Antibody Fv variants against an SCP2 sterol-binding domain-containing protein

The target was an SCP2 sterol-binding domain-containing protein from Bacillales, possibly one domain of a longer chain. Its modelled site combined a helical surface rich in methionine and other nonpolar residues with neighbouring strands bearing lysines and polar side chains.

Target sequence: MSVREEFQNLIEKVKANPEHIDGMECVYQFDVSGEDEGTYVIELSEGNITYNEGEVDNPSCTIQLSSKNLIKLMHGNLNATTAFMMGKLKVKGNLSLAMKLEATLKKYQ

Starting Fv: VH: EVQLVESGAEVKKPGSSVKVSCKASGDTSTVYYYSWVRQAPGQGLEWMGGILVFFDTTNYAQKFQGRVTITADESTSTAYMELSSLRSEDTAVYYCARLELPSSEDFSHPNITEVWGQGTTVTVSS VL: QSALTQPASVSGSLGQSVTISCTGSSSNSIRGKLVSWYQQHPGKAPNLMIYDTNRSSGVSNRFSGSKSGNTASLTISGLQAEDEADYYCSSLRDALDYVFGGGTKLTVL

Structure prediction before any mutation:
């Protein structure tokens, strides 16, 4: 499944059950390397999820990882703390938001 | 610099419970993971469980599942470990440790900090 | 029975190098996991020396960690008397759960 298809699948899950993003007001930018290389943006605001491609000004958190590790993260199969400590996941901005994202994604599995 | 101060030594009877506190001094801007590790006299380190603060995510070692409860109070920067149904084999020094993952303004390598408390001696005897 | 296997003791002469091994099992593999090393002097709390392959802040460059497959290694070069201590490996697994090795007593001759 492509990175775009994985994001679309996530969007559908969040729209079906938005309770797990209650109170989240943030913009995540994903700088993805490898297969489906590109920049992907998710905005969480007022219980809604918005998806765009390309860079955004002043994201709350920019996460750099491979497409393989992004798919693992989205499936609840990547521990963000461990991945960060090993350099497999790099974060600019608020690290707590990256950890919050992992916890939130696990709730959609 | 962050310091962890654990509650004082305890002497307990078999069948009772003990609750050890671990108070941190320091900032609140980073991700914290508290671990509880014990060491019986002359023995090695034994991980009991941990909690990822802000997400209330707990994990317990299989051996202690059902007897250990780990909690945290973010407002007082204090973690707690409660061990129930105490036996003489639970006589040990109980350590808390806190892993801190600081925020970054760029994509630099993480500078991981881990701080340990002084240890709390728990003695279980009749 | 420790989840991770370490030799019970190792020894080395002042100024020499020593390597302490830490091997996972089938049920406690360390492949792709974060492995840390701790030093503990008598009567004191453990001290983090190595997380994965990185030295903790303030740790001498005489200490280095490596990992290959299911085995991690701590190497201490230029042995000094104060290096005499117990050394533990640990593995942080994907669910933020830890396991410890049985510990290795290092004697400096």
């Amino acid at each position: 499944m492509s990175v775009r298809e994985e994001f679309q699948n996530l969007i559908e899950k969040v729209k079906a059950n938005p309770e797990h993003i209650d109170g989240m007001e943030c913009v995540y930018q994903f700088d993805v390397s490898g297969e489906d290389e590109g920049t992907y943006v998710i905005e969480l605001s007022e219980g809604n999820i918005t998806y765009n491609e390309g860079e955004v000004d002043n994201p709350s958190c920019t996460i750099q990882l491979s497409s393989k590790n992004l798919i693992k993260l989205m499936h609840g199969n990547l521990n963000a703390t461990t991945a960060f400590m090993m350099g497999k996941l790099k974060v600019k901005g608020n690290l707590s938001l990256a950890m919050k994202l992992e916890a939130t994604l696990k709730k959609y599995q | 610099e962050v310091q962890l101060v654990e509650s004082g030594a305890e002497v307990k009877k078999p069948g009772s419970s003990v609750k050890v506190s671990c108070k941190a001094s320091g900032d609140t801007s980073t991700v914290y993971y508290y671990s509880w590790v014990r060491q019986a006299p002359g023995q090695g380190l034994e991980w009991m469980g941990g909690i990822l603060v802000f997400f209330d995510t707990t994990n317990y070692a299989q051996k202690f599942q059902g007897r250990v409860t780990i909690t945290a109070d973010e407002s007082t920067s204090t973690a707690y470990m409660e061990l129930s149904s105490l036996r003489s084999e639970d006589t040990a020094v109980y350590y808390c440790a806190r892993l801190e993952l600081p925020s970054s303004e760029d994509f630099s390598h993480p500078n991981i900090t881990e701080v340990w408390g002084q240890g709390t001696t728990v003695t279980v005897s009749s | 029975q420790s989840a991770l296997t370490q030799p019970a003791s190792v020894s080395g002469s002042l100024g020499q190098s020593v390597t302490i091994s830490c091997t996972g099992s089938s049920s406690n593999s360390i492949r792709g996991k974060l492995v840390s090393w701790y030093q503990q002097h008598p009567g004191k709390a453990p001290n983090l020396m190595i997380y994965d392959t990185n030295r903790s802040s303030g740790v001498s460059n005489r200490f280095s960690g490596s990992k290959s497959g299911n085995t991690a290694s701590l190497t201490i070069s230029g042995l000094q008397a104060e290096d005499e201590a117990d050394y533990y490996c640990s593995s942080l697994r994907d669910a933020l759960d830890y396991v410890f090795g049985g510990g290795t007593k290092l004697t400096v001759l």

Residues were numbered sequentially along each chain. Initially, heavy-chain V31 and F55 lay against the target's L95 to K100 helical stretch, heavy-chain F107 covered the strands, and light-chain L34, L92 and L96 met the target between N79 and M86. All structures and binding changes came from computational prediction, with nothing measured experimentally. Each round was compared with the baseline, the best design up to that point.

1. With light-chain L92F/L96F, the modelled interface deteriorated, and the pair was dropped. In CDR-L3, L92 had rested on target M85, and L96 on target N79 and T81. The variant could not be placed reliably, so its contacts were unknown. One or both rings may have been too bulky for spaces that suited leucine.

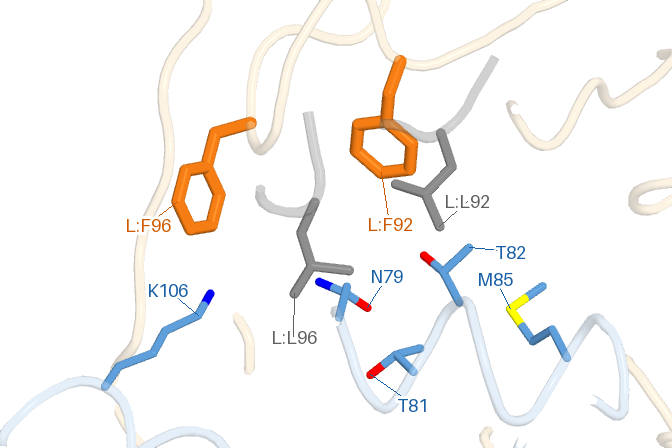
Light-chain L92F/L96F is overlaid on the baseline pose near target N79, T81 and M85, with old side chains gray, new ones orange and target residues blue. Only one of the repeated predictions is pictured each time, with dashes for its possible hydrogen bonds; the description keeps to bonds found in a majority of the models.

2. Heavy-chain V31W/P110L made the modelled interface worse and was not kept. V31 in CDR-H1 had contacted target L95 and S96, whereas P110 in CDR-H3 had no consistent partner. No dependable binding geometry emerged. Tryptophan could have crowded the helix, or losing proline could have loosened the loop.

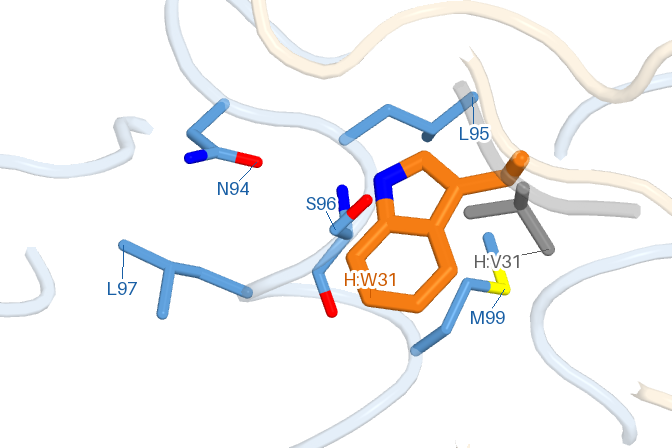
Heavy-chain V31W is superimposed on the baseline pose beside target L95, S96 and M99.

3. After heavy-chain L101E/D106E, the modelled interface deteriorated and the baseline stood. Within CDR-H3, L101 had grazed target M85 and L95, while D106 had made no stable contact. The variant's placement was uncertain, but a carboxylate would plausibly be unfavourable beside those nonpolar side chains.

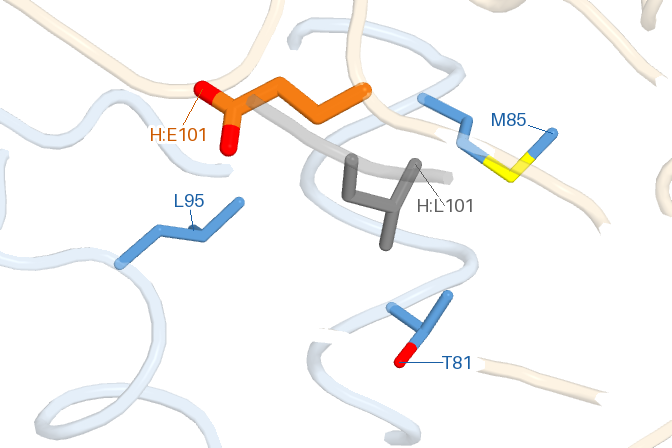
Heavy-chain L101E is laid onto the baseline pose near target T81, M85 and L95.

4. Heavy-chain L99I/P102H improved the modelled interface greatly and became the baseline. Both CDR-H3 positions remained marginal: I99 brushed target M85 as leucine had, and H102 added a light touch on target F84 to that on L95. Elsewhere, heavy-chain F54 gained packing on target S96, while target T82 gained packing from light-chain L92 and a hydrogen bond from the light-chain D94 backbone. The local contacts explained little, suggesting an indirect effect on how the Fv was seated.

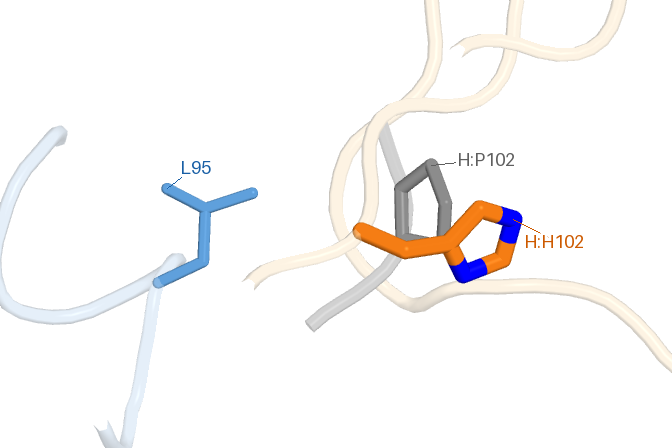
Heavy-chain P102H is shown beside target L95.

5. Heavy-chain S103Q with light-chain Y98F left the modelled interface essentially unchanged, and neither was adopted. The serine had contacted target V91 and hydrogen-bonded to the G93 backbone; the longer glutamine lay against G93 and bonded to the L95 backbone. Light-chain position 98 lost a faint contact with target M85. Heavy-chain I99 settled against that methionine, and heavy-chain S104 formed a main-chain hydrogen bond with target G93. Gains and losses apparently balanced.

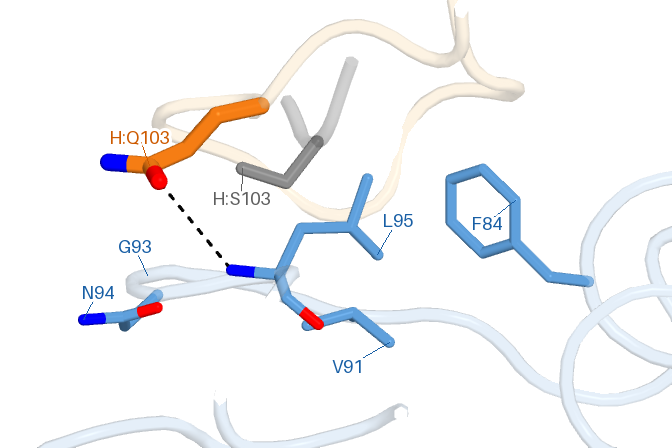
Heavy-chain S103Q appears with target V91, G93 and L95.

6. On combining heavy-chain S104N with light-chain L34V, the modelled interface improved, and both were carried forward. The serine had only skimmed target V91 and K92. Asparagine packed against target K90 and V91 and hydrogen-bonded to the V91 backbone through both its main chain and its side chain. In CDR-L1, the smaller valine kept target M86 but lost M85. Light-chain L92 also reached M86, while heavy-chain V31, F55 and S103 lost some packing. Pairing with the target strand was a plausible source of the gain, although neither replacement was tested alone.

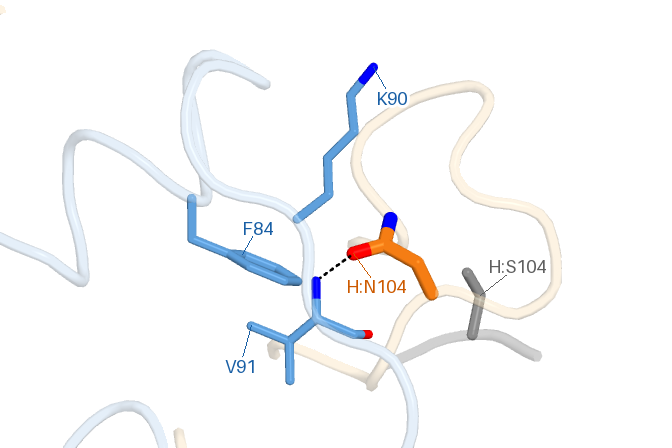
Heavy-chain S104N is shown with target F84, K90 and V91.

7. Heavy-chain L101Y/S108E caused the modelled interface to deteriorate sharply and was discarded. In this baseline, heavy-chain L101 sat against target F84 and M85, as did the tyrosine replacing it. Glutamate lost the serine's slight contact with target K90. Heavy-chain P110 and I112 lost their packing on target M85, and light-chain D94 its bond to target T82. The larger ring may have displaced neighbours around M85, though the added charge could also have contributed.

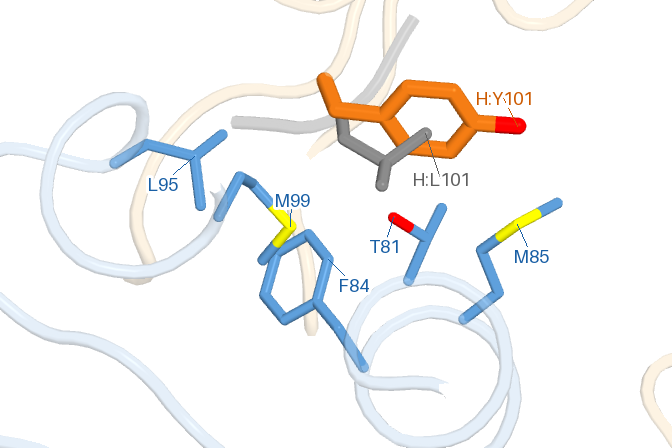
Heavy-chain L101Y is drawn among target F84, M85 and L95.

8. Heavy-chain L101F with light-chain L92I worsened the modelled interface, leaving the baseline in place. Phenylalanine retained target F84 and M85 and added T81, whereas isoleucine held target M85 but lost M86. The hydrogen bond from the light-chain L96 backbone to target T82 also disappeared. Since both replacements were nonpolar, shape seemed to matter beyond hydrophobicity.

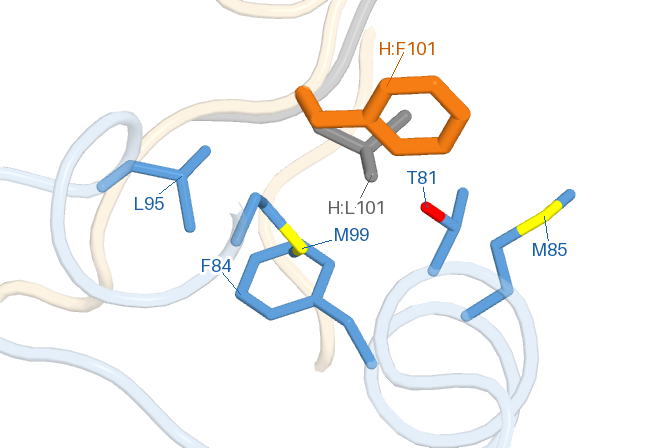
Heavy-chain L101F appears beside target T81, F84 and M85.

9. With heavy-chain T30D/Y33I, the modelled interface improved markedly, giving a new baseline. In CDR-H1, aspartate preserved the threonine's hydrogen bond to target S96, and isoleucine packed against target M85 where tyrosine had found no steady partner. Light-chain A95 took over packing on target T81 and hydrogen bonding to T82 from its loop neighbours. An aliphatic partner for methionine and a charged acceptor for serine could each have helped.

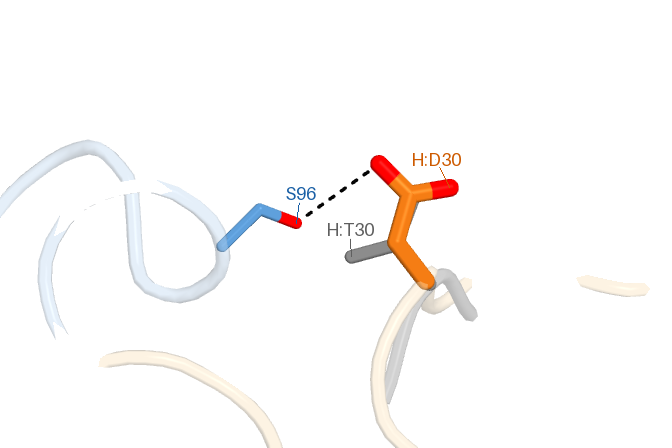
Heavy-chain T30D is shown next to target S96.

10. Following heavy-chain S103R/N104P, the modelled interface deteriorated, and the pair was set aside. Arginine lay against target G93 without the serine's hydrogen bond. Proline kept packing on target F84 and V91 but lost K90 and the bonds to the V91 backbone, and heavy-chain F107 lost its backbone bond to target K90. Proline has no amide hydrogen to donate, so disrupted strand pairing was a likely contributor.

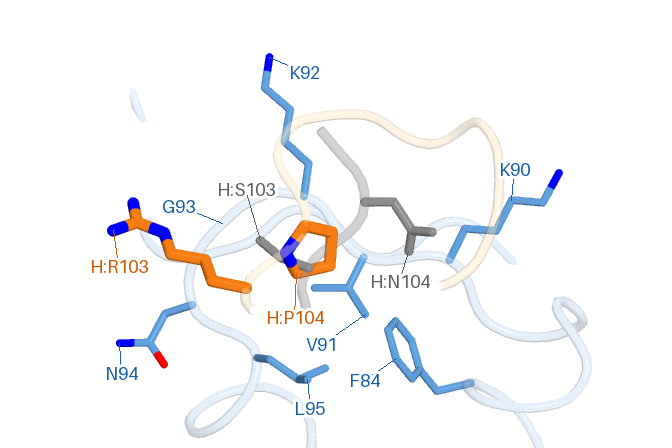
Heavy-chain S103R/N104P is drawn with target F84, K90, V91 and G93.

11. Heavy-chain N104I/F107Y made no appreciable difference to the modelled interface and was not retained. Isoleucine gave up the asparagine's packing and side-chain hydrogen bond but preserved the main-chain bond with target V91. Tyrosine kept target Q64, K90 and K92 while losing T62 and V91. Set beside round 10, this suggested that the backbone bond at heavy-chain position 104 mattered more than the side-chain contacts.

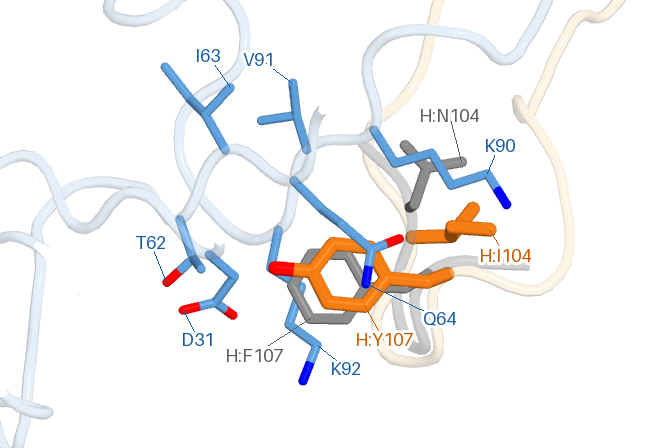
Heavy-chain N104I/F107Y is shown near target T62, Q64 and K90 to K92.

12. Heavy-chain F54S with light-chain L92Y led to a poorer modelled interface and was rejected. The CDR-H2 phenylalanine had covered target S96, M99 and K100, none of which serine held. Tyrosine maintained packing on target M85 and M86 and added a hydrogen bond to the M85 backbone. Heavy-chain D30 lost its bond to target S96, and heavy-chain I33 its packing on M85. These heavy-chain losses may have outweighed the new bond.

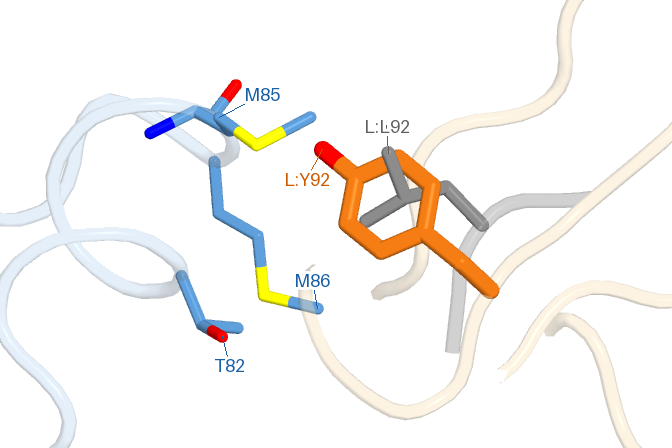
Light-chain L92Y appears with target T82, M85 and M86.

13. Under heavy-chain F55L and light-chain L92G, the modelled interface deteriorated, so the baseline remained. The original side chains had met target M99 and target M85 and M86, respectively; neither replacement made a lasting contact. Hydrogen bonds from heavy-chain D30 and S103 to the target were lost too. The smaller residues probably left the methionines less well covered.

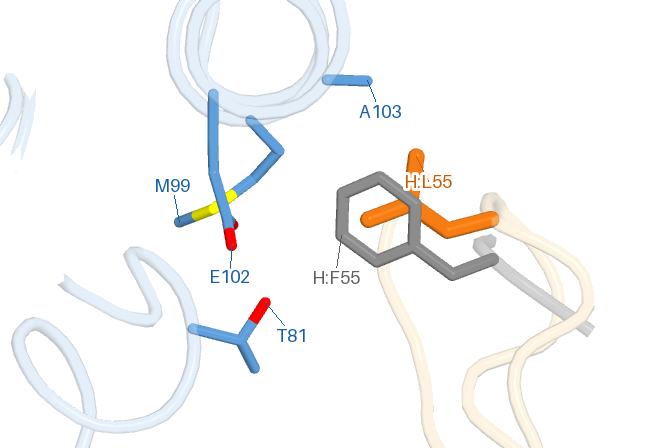
Heavy-chain F55L is drawn near target M99, E102 and A103.

14. With heavy-chain E105K/F107A, the modelled interface held level, and the baseline was kept. Lysine, like glutamate, only grazed target K92. Phenylalanine had spanned target T62, Q64 and K90 to K92, with a backbone bond to K90, whereas alanine merely brushed K90. The contacts did not explain this tolerance, which suggested that the ring contributed less than its footprint implied.

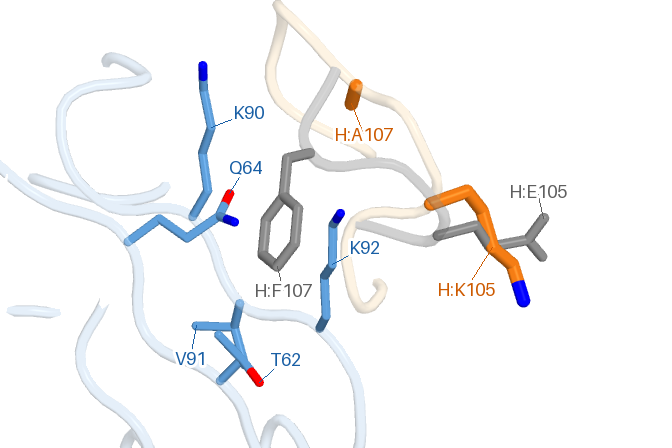
Heavy-chain E105K/F107A is shown with target T62, Q64 and K90 to K92.

The best design was that of round 9, carrying heavy-chain T30D/Y33I/L99I/P102H/S104N and light-chain L34V. Its interface was confidently predicted and far better than the one modelled at the start.

Final Fv: VH: EVQLVESGAEVKKPGSSVKVSCKASGDTSDVYIYSWVRQAPGQGLEWMGGILVFFDTTNYAQKFQGRVTITADESTSTAYMELSSLRSEDTAVYYCARIELHSNEDFSHPNITEVWGQGTTVTVSS VL: QSALTQPASVSGSLGQSVTISCTGSSSNSIRGKVVSWYQQHPGKAPNLMIYDTNRSSGVSNRFSGSKSGNTASLTISGLQAEDEADYYCSSLRDALDYVFGGGTKLTVL

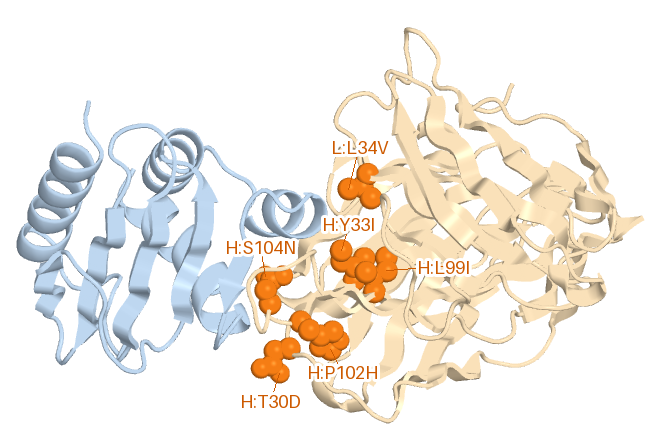
The final complex is shown with the target pale blue, the Fv pale orange and side chains differing from the start as orange spheres.

Overall, the predictions favoured nonpolar cover for the target's helical surface. Aliphatic side chains at heavy-chain I33, L101 and I112 and light-chain V34 and L92 surrounded target F84, M85 and M86, while heavy-chain V31 and the aromatic F54 and F55 covered the stretch around target M99. Polar anchors came from heavy-chain D30 to target S96, and from heavy-chain S103 and N104 to the target backbone at G93 and V91. Heavy-chain I99 and H102 were favoured as a pair despite little direct contact, whereas heavy-chain position 107 tolerated tyrosine or alanine. Because replacements came in pairs, individual effects remained inferences. With that caveat, the predictions argued against aromatic or acidic residues at heavy-chain 101, proline at heavy-chain 104, smaller side chains at heavy-chain 54 and 55, and exchanging the leucine at light-chain 92.